# Fitting a nanobody to an acidic, partly hydrophobic site on a TNase-like protein

The site on this TNase-like domain-containing protein from Microbacteriaceae posed a mixed chemical problem. Its helices and loops placed hydrophobic side chains beside carboxylates, so a binder had to cover nonpolar surface without stranding charged groups away from water. Every structure and binding change described here came from a model's prediction of the interface, and none was measured.

Target sequence: MVAVVDGDTIDVATDDGTARVRLIGIDTPEIGRGGEASECYADEARAFLDELLYGQEVELAGDPSQADVDKYGRLLRYVYIDGQSAAELAITAGAGYEYTFDVGYIHRESHQAAERDAIESAVGLWGACG

Starting nanobody: QVQLVESGGGLVQAGDSLRLSCAASGRLFSFYVLGWFRQAPGKERERVASITGLEDITDYADSVKGRFTISRDNAKRTLYLQMNTLKPEDTAVYYCAAGLNGYYTYWGQGTQVTVSS

Predicted structure:
């Protein structure tokens, strides 16, 4: 059972309760809070992930090169649905950026390639945001 | 998985109009880049028109610009091609296609459009 928080963060129901997951290797535009406007394509990035994952069963995978939990207490995981990486799909569609925190992660090259293809095609945020 | 089914093809006279439809199934329809392609006998498949996902940015081949209009209805998961002022050189099998970016992954079976002089 998945609930989407924003374009790169989900809540997952587990046997131990709800876990908040930050997707490895993606950054999405920020949703506006407290009267601030959302960044361009932020609502759309959240909608992408929501349409992909809401209510679905997903597989979480860690990355030994990354911390298990970030400083905010979120699990750092890849999220898979039907064998497809949610972060990579989002980047492919222009619903997020490739993101490297500090050191490279296992799927960095595939995320970077997906980002280059999205830019070349001017899809998603690459077409909508100037 | 996305499945695409075209309809609306047929035989018309030069100068006539025709509207093609493409029904889609699957998740994420509103995010797909959608396109219409055509292939005449003995020729390579060519892009006719494309429309991006939520941005609704359209692009047209020079040969159809001003005569053809691509549109999408995300609620009905349907892509359209309005073809006006048809010419015999528009005769072809027309295909709809979809992908998360400009590298179209999913294709329909095609619908024949024949324009007689």
């Amino acid at each position: 059972m998945v609930a989407v928080v924003d374009g790169d963060t989900i809540d997952v129901a587990t046997d131990d309760g709800t876990a908040r997951v930050r997707l490895i290797g993606i950054d999405t535009p920020e949703i506006g809070r407290g009267g601030e406007a959302s960044e361009c394509y932020a609502d759309e990035a959240r909608a992408f992930l929501d349409e992909l994952l809401y209510g679905q069963e997903v597989e979480l995978a860690g990355d030994p090169s990354q911390a298990d939990v970030d400083k905010y207490g979120r699990l750092l995981r890849y999220v898979y649905i039907d064998g497809q990486s949610a972060a990579e799909l989002a980047i492919t569609a222009g619903a997020g950026y490739e993101y490297t925190f500090d050191v490279g992660y296992i799927h960095r090259e595939s995320h970077q390639a997906a980002e280059r293809d999205a830019i070349e095609s001017a899809v998603g945020l690459w077409g909508a945001c100037g | 998985q996305v499945q695409l089914v075209e309809s609306g093809g047929g035989l018309v006279q030069a100068g006539d109009s025709l509207r093609l439809s493409c029904a889609a199934s699957g998740r994420l329809f509103s995010f797909y880049v959608l396109g219409w392609f055509r292939q005449a006998p003995g020729k390579e498949r060519e892009r006719v028109a494309s429309i991006t996902g939520l941005e609704d940015i359209t692009d047209y081949a020079d040969s159809v610009k001003g005569r053809f209009t691509i549109s999408r209805d995300n609620a009905k998961r349907t892509l359209y091609l309005q073809m006006n002022t048809l010419k015999p050189e528009d005769t072809a099998v027309y295909y709809c296609a979809a992908g998360l970016n400009g590298y179209y992954t999913y294709w329909g079976q095609g619908t024949q459009v024949t324009v007689s002089s």

Numbering ran sequentially along each chain, with no antibody scheme applied. Initially, the nanobody's CDR1 lay against the target's A47, F48, E51, L52 and Q56. CDR2 reached target E44, G124 and A128, while CDR3 met target T92, A93, D117, S121 and V123. All mutations were in the nanobody, and each variant was made from and compared with the current lead, beginning with this design.

## 1. F29H and L54I

F29 in CDR1 only grazed the target's E51, while L54 in CDR2 rested against target E44. Together the mutations gave a large predicted loss, and the model could not place the variant reliably. Histidine is more polar than phenylalanine and isoleucine branches closer to the backbone than leucine, but neither change could be singled out.

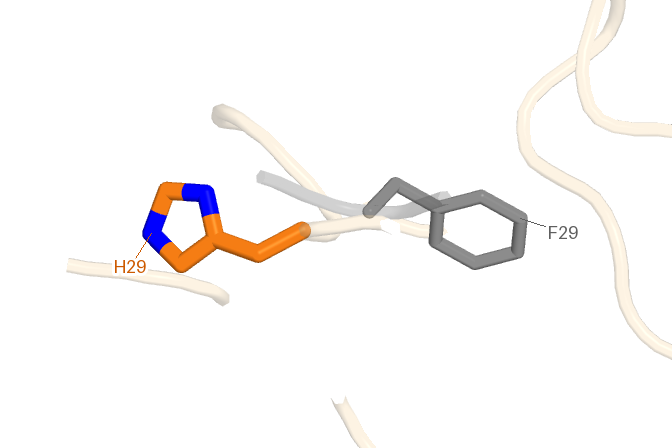
F29H overlaid on the lead's pose, with the old side chain gray and the new one orange; target residues, blue in these close-ups, are too distant to appear. Only one of the repeated predictions is pictured each time, with dashes for its possible hydrogen bonds; the discussion ignores those that don't recur across predictions.

## 2. E55Q

E55 in CDR2 hydrogen-bonded to the backbone of target G124 and lay against G124 and A128. Its neutral counterpart was predicted to diminish binding. No dependable pose emerged, though an amide may have been a poorer partner for that backbone than a carboxylate.

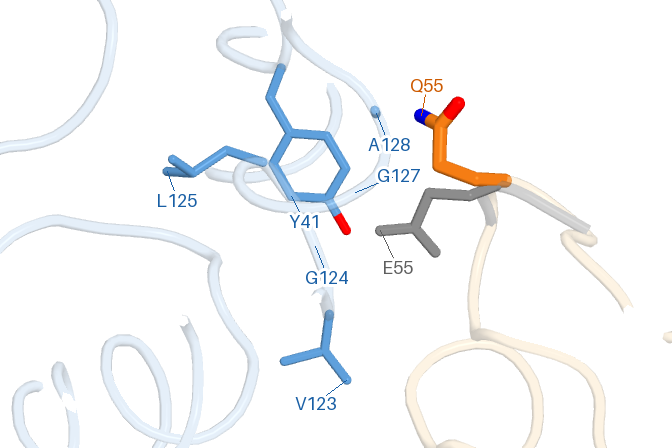
E55Q overlaid on the lead's pose, near target V123, G124 and A128.

## 3. L28E

L28 in CDR1 nestled against the target's F48, E51 and L52, and its backbone hydrogen-bonded to E51. With glutamate there, the nanobody was far less likely to bind, by the model. Its placement was uncertain, but a carboxylate would plausibly suit neither the hydrophobic pair nor the like charge of target E51.

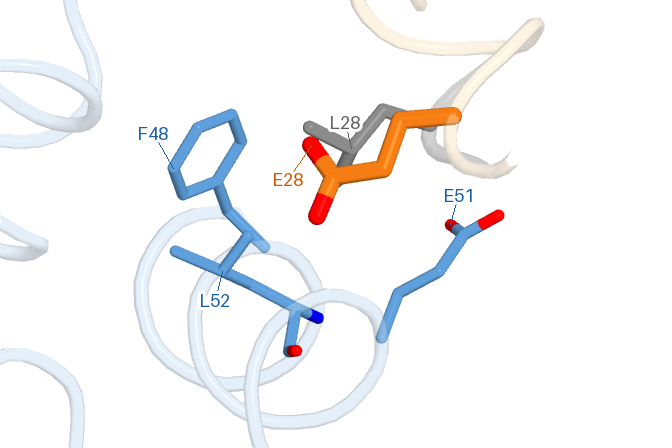
L28E overlaid on the lead's pose, beside target F48, E51 and L52.

## 4. R27K

R27 in CDR1 hydrogen-bonded to the backbone of target E51 and leaned on target Q56. Lysine was predicted to be highly damaging and left the binding geometry unresolved. Since the positive charge was preserved, this lead may have depended on arginine's reach or its broader hydrogen-bonding group.

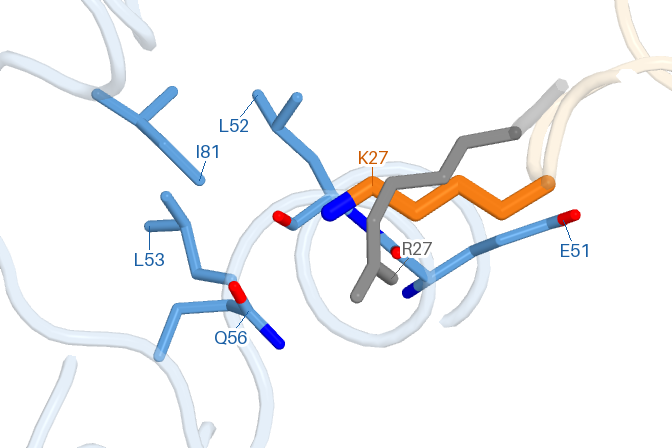
R27K overlaid on the lead's pose, near target E51, L52 and Q56.

## 5. L28G and G102A

L28 covered the target patch of F48, E51 and L52, and G102 in CDR3 made a backbone hydrogen bond to target S121. The variant was predicted to bind more weakly, with no trustworthy pose. Removing leucine's hydrophobic surface was a plausible cause, although the added methyl group at 102 was not tested separately.

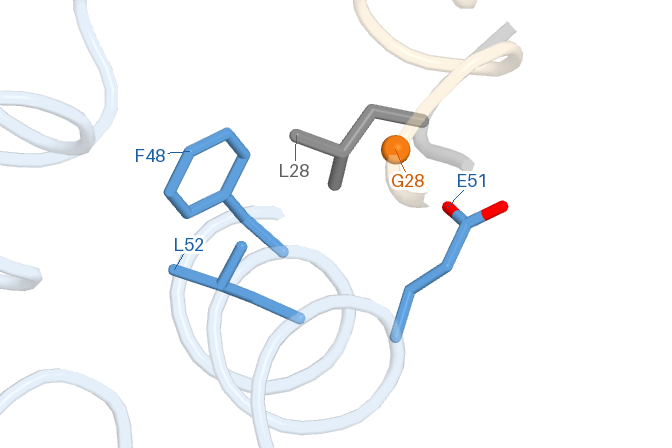
L28G with target F48, E51 and L52.

## 6. E55D

Aspartate shortened E55, the binder's link to the backbone of target G124, by one methylene. A large predicted loss followed. The model settled on no clear arrangement, but the result suggested that charge alone was insufficient and that the side chain needed length to reach the target loop.

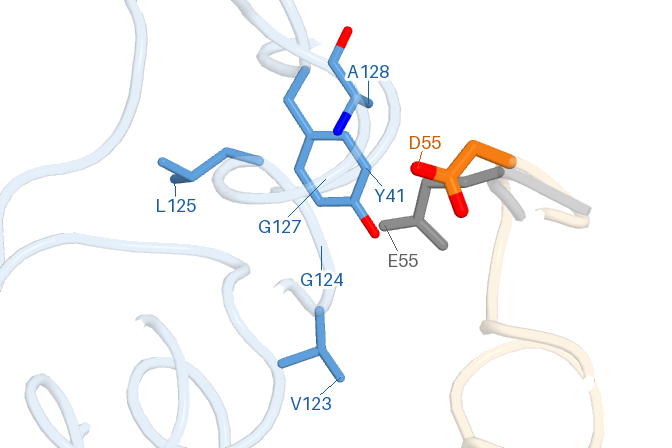
E55D overlaid on the lead's pose, near target V123, G124 and A128.

## 7. L28Y

Tyrosine put an aromatic ring where L28 had met the target's F48, E51 and L52. This was predicted to diminish binding sharply, and the complex could not be modelled with confidence. A rigid, hydroxyl-tipped ring may have fitted poorly where the compact leucine had sat.

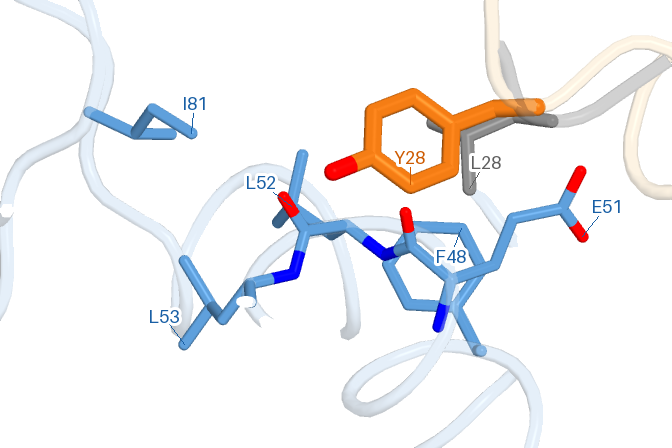
L28Y overlaid on the lead's pose, beside target F48, E51 and L52.

## 8. N101S

N101 in CDR3 rested on the target's V123. Serine brought a predicted gain, and the variant became the current lead. The new residue only brushed target T92, D117, S121 and V123, so its contacts did not explain the improvement. Perhaps a smaller side chain let the loop settle more comfortably.

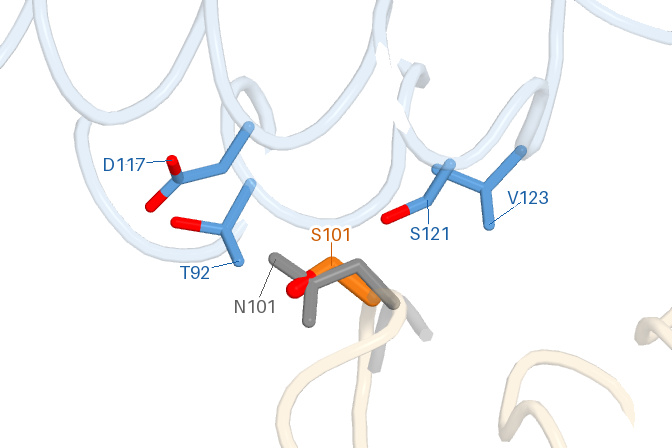
N101S among target T92, D117, S121 and V123.

## 9. R27E and S101K

In the current lead, R27 made only glancing contact with target E51, L52 and Q56, as did S101 with target T92, D117, S121 and V123. The double mutant was predicted to bind much more weakly and had no reliable pose. Glutamate could have been repelled by target E51, or lysine could have crowded CDR3; the pairing left both possibilities open.

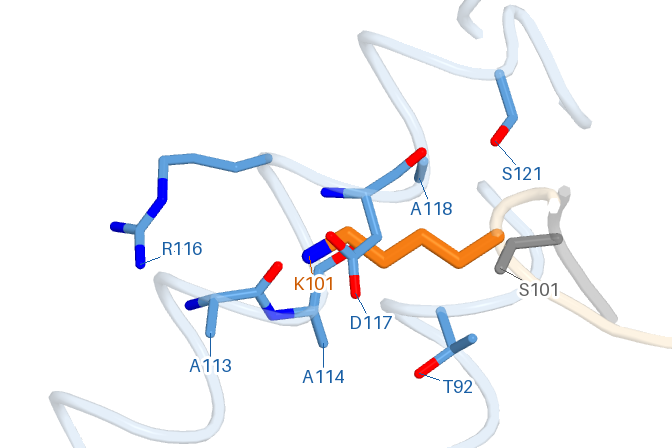
S101K overlaid on the lead's pose, near target T92, D117 and S121.

## 10. L100F

L100 in CDR3 sat among the target's F48, L89, T92 and A93. The model judged the phenylalanine variant far less likely to bind and could not position it securely. Both residues are hydrophobic, so the ring's size or flat shape was the probable difficulty.

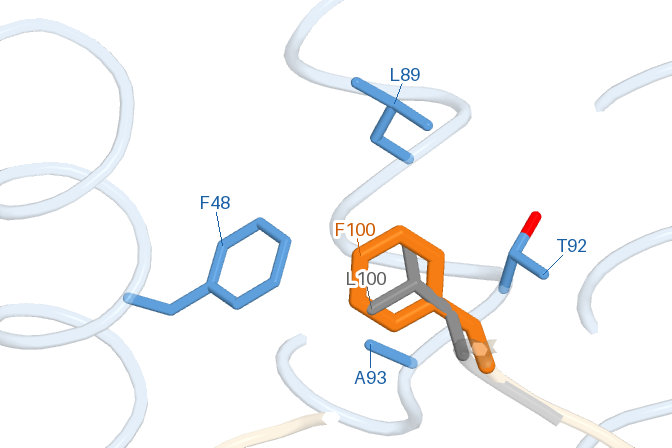
L100F among target F48, L89, T92 and A93.

## 11. E55G and S101N

E55 still contacted target G124 and A128, and S101 lightly touched the region around target D117 and V123. Removing the first side chain and restoring asparagine at the second produced a large predicted loss, without a credible pose. The reversion undid an earlier gain, and glycine presumably added to the cost by giving up the side-chain hydrogen bond to target G124.

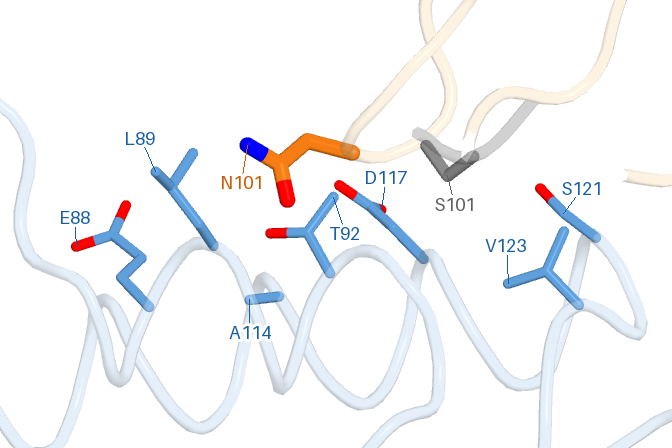
S101N overlaid on the lead's pose, near target T92, D117, S121 and V123.

## 12. Y32L and G102R

Y32 in CDR1 had no persistent target contact, while G102 bonded through its backbone to target S121. The pair was predicted to boost binding, and both mutations entered the current lead. L32 remained away from the target. R102 kept the backbone bond, lay against S121 and formed a salt bridge with target E120, and S101 gained a hydrogen bond to target D117. These contacts pointed toward CDR3, but an indirect contribution from L32 could not be excluded.

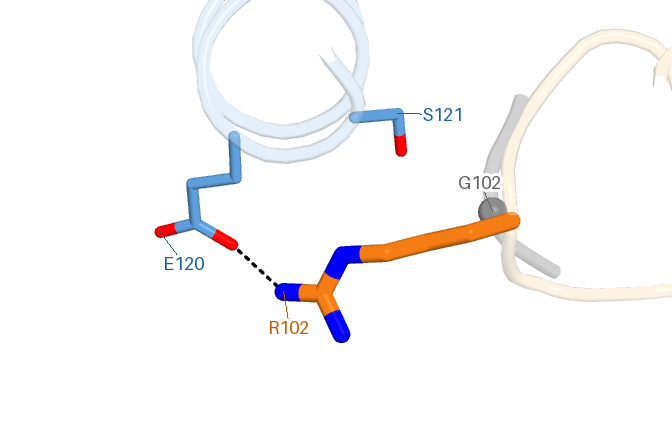
G102R with target E120 and S121.

## 13. R27K

R27 now hydrogen-bonded to target Q56 and lay against it. Lysine was predicted to be tolerated, with little change, and the lead kept arginine. K27 bonded to the backbone of target L52 instead, while binder L28 lost contact with L52. The contrast with variant 4 suggested that the intervening mutations had made the interface less reliant on arginine here.

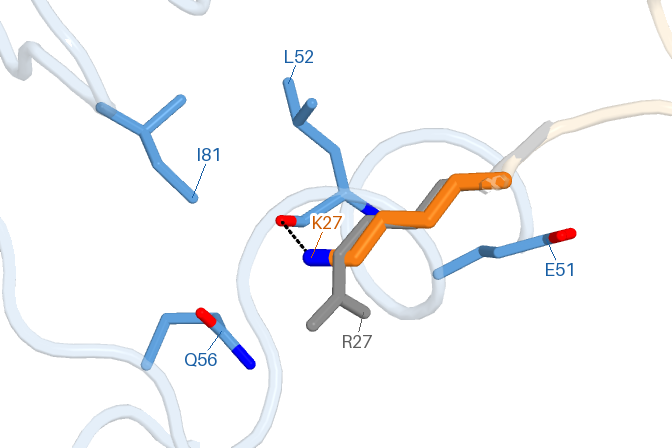
R27K near target E51, L52 and Q56.

## 14. E55Q

E55 lay along target V123, G124 and A128, retaining its hydrogen bond to the G124 backbone. Predicted binding was essentially unchanged with glutamine, which was not carried forward. Q55 touched only target A128. The bond that had seemed important in variant 2 was apparently dispensable here, perhaps because CDR3 now provided more support.

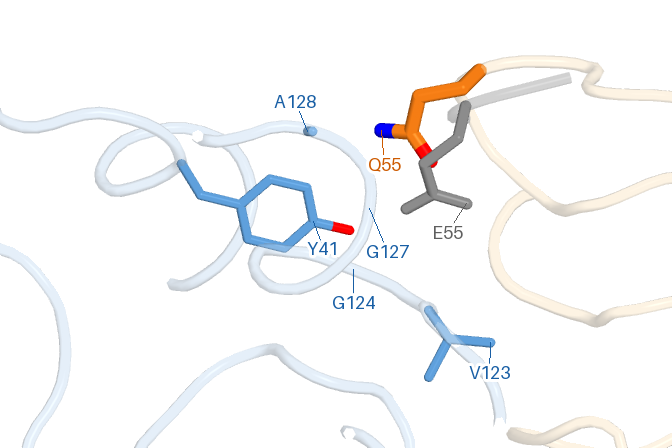
E55Q near target V123, G124 and A128.

## 15. L28G

This variant stripped away the L28 side chain, which still lay against target F48, E51 and L52. The mutation was predicted to be severely damaging. G28 scarcely reached target E51, and binder L100 also lost contact with target F48. Leucine therefore seemed both to cover the hydrophobic patch and to help hold CDR3 against it.

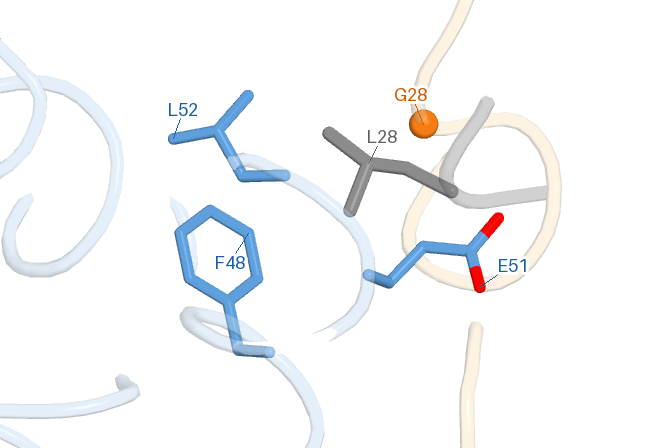
L28G beside target F48, E51 and L52.

## 16. F31L and R102K

F31 in CDR1 covered target A47 and F48, while R102 engaged target E120 and S121. The variant was predicted to bind more weakly. L31 shifted to target F48 and E51, and K102 kept the S121 contacts without the salt bridge.

Elsewhere, binder L54 reached target F48 and binder E55 reached target Y41, but L28 lost target F48, and the hydrogen bonds from E55 to target G124 and from S101 to target D117 disappeared. The smaller residue at 31 may have rearranged the packing around F48, though neither mutation was isolated.

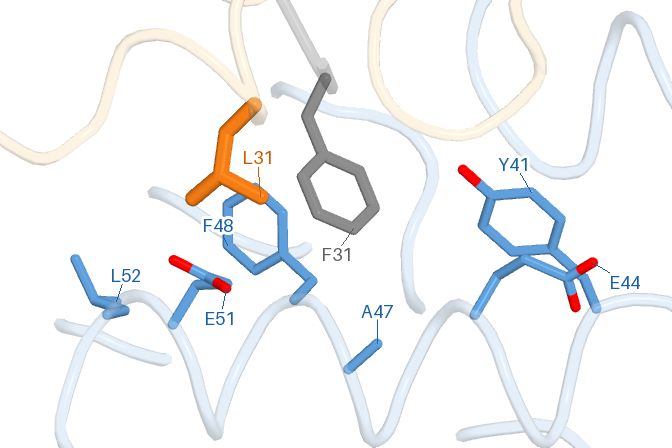
F31L near target A47, F48 and E51.

## 17. R102L

Leucine removed the charge from R102, which had paired with target E120 and contacted target S121. The model saw no appreciable change in binding, and arginine stayed in the lead. L102 preserved the backbone bond and packing with S121, while the salt bridge and the bond from binder S101 to target D117 were lost. Contact with S121 thus appeared to matter more than charge, which also made the missing salt bridge a weak explanation for variant 16.

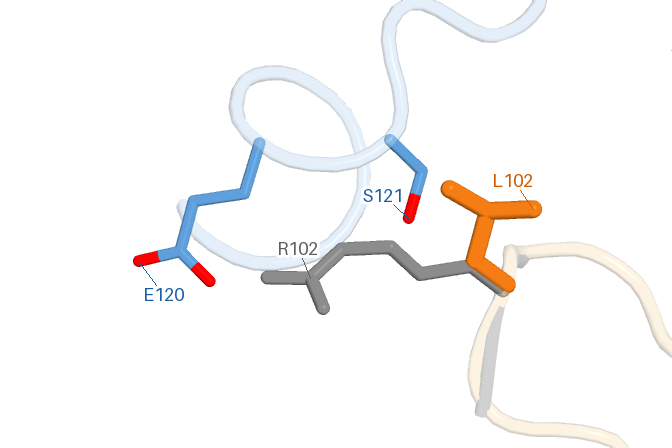
R102L with target E120 and S121.

## 18. Y103N

Y103 in CDR3 rested on target D117 and hydrogen-bonded to target E120. Asparagine was predicted to be advantageous, and this variant became the current lead. N103 gave up the E120 contact and hydrogen-bonded to D117. A compact amide probably complemented that carboxylate better than an aromatic ring did.

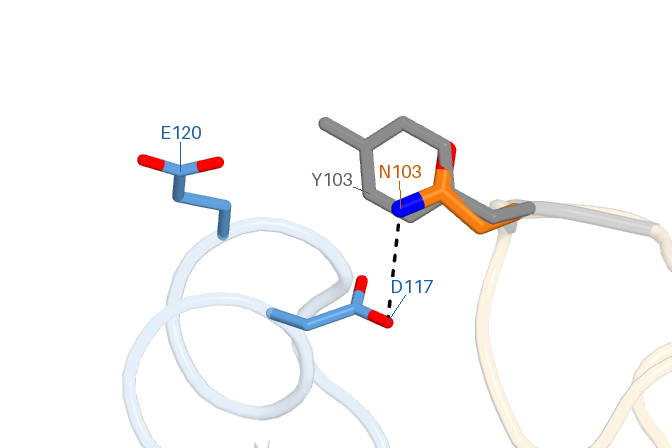
Y103N with target D117 and E120.

## The resulting design

The best design carried Y32L, N101S, G102R and Y103N. It showed a large predicted gain over the start, although confidence in its interface was only moderate.

Final nanobody: QVQLVESGGGLVQAGDSLRLSCAASGRLFSFLVLGWFRQAPGKERERVASITGLEDITDYADSVKGRFTISRDNAKRTLYLQMNTLKPEDTAVYYCAAGLSRNYTYWGQGTQVTVSS

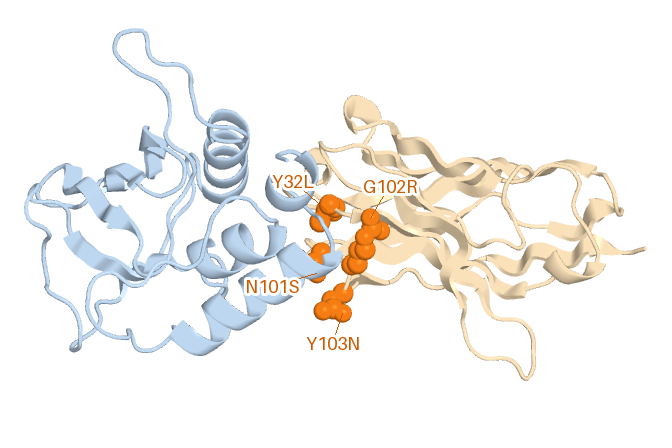
The whole final complex, with the target pale blue, the binder pale orange and side chains that differ from the start as orange spheres.

## What this target wanted from a binder

The predictions favored closely fitted hydrophobic residues around target F48. Binder L28 covered F48 and L52, and glycine, glutamate and tyrosine there all diminished predicted binding. Binder L100 met target F48, L89 and A93, where phenylalanine was strongly disfavored. Keeping F31 over target A47 and F48 also looked prudent, though it was changed only in a pair.

Near target D117, the model preferred small polar side chains, with binder S101 and N103 both hydrogen-bonding to it in the final design. Position 102 bonded to target S121 through its backbone and accepted arginine or leucine. The salt bridge to target E120 appeared optional and was absent from the final model.

At the edges, the safest predicted choices were binder R27 beside target Q56 and binder E55 against the target's G124 loop. Lysine at 27 and glutamine at 55 were tolerated only in an improved lead, and variants with shorter residues at 55 fared badly. Overall, the predictions favored preserving the leucines and offering compact hydrogen-bond donors to target D117, while avoiding extra bulk, lost packing or negative charge at the hydrophobic patch.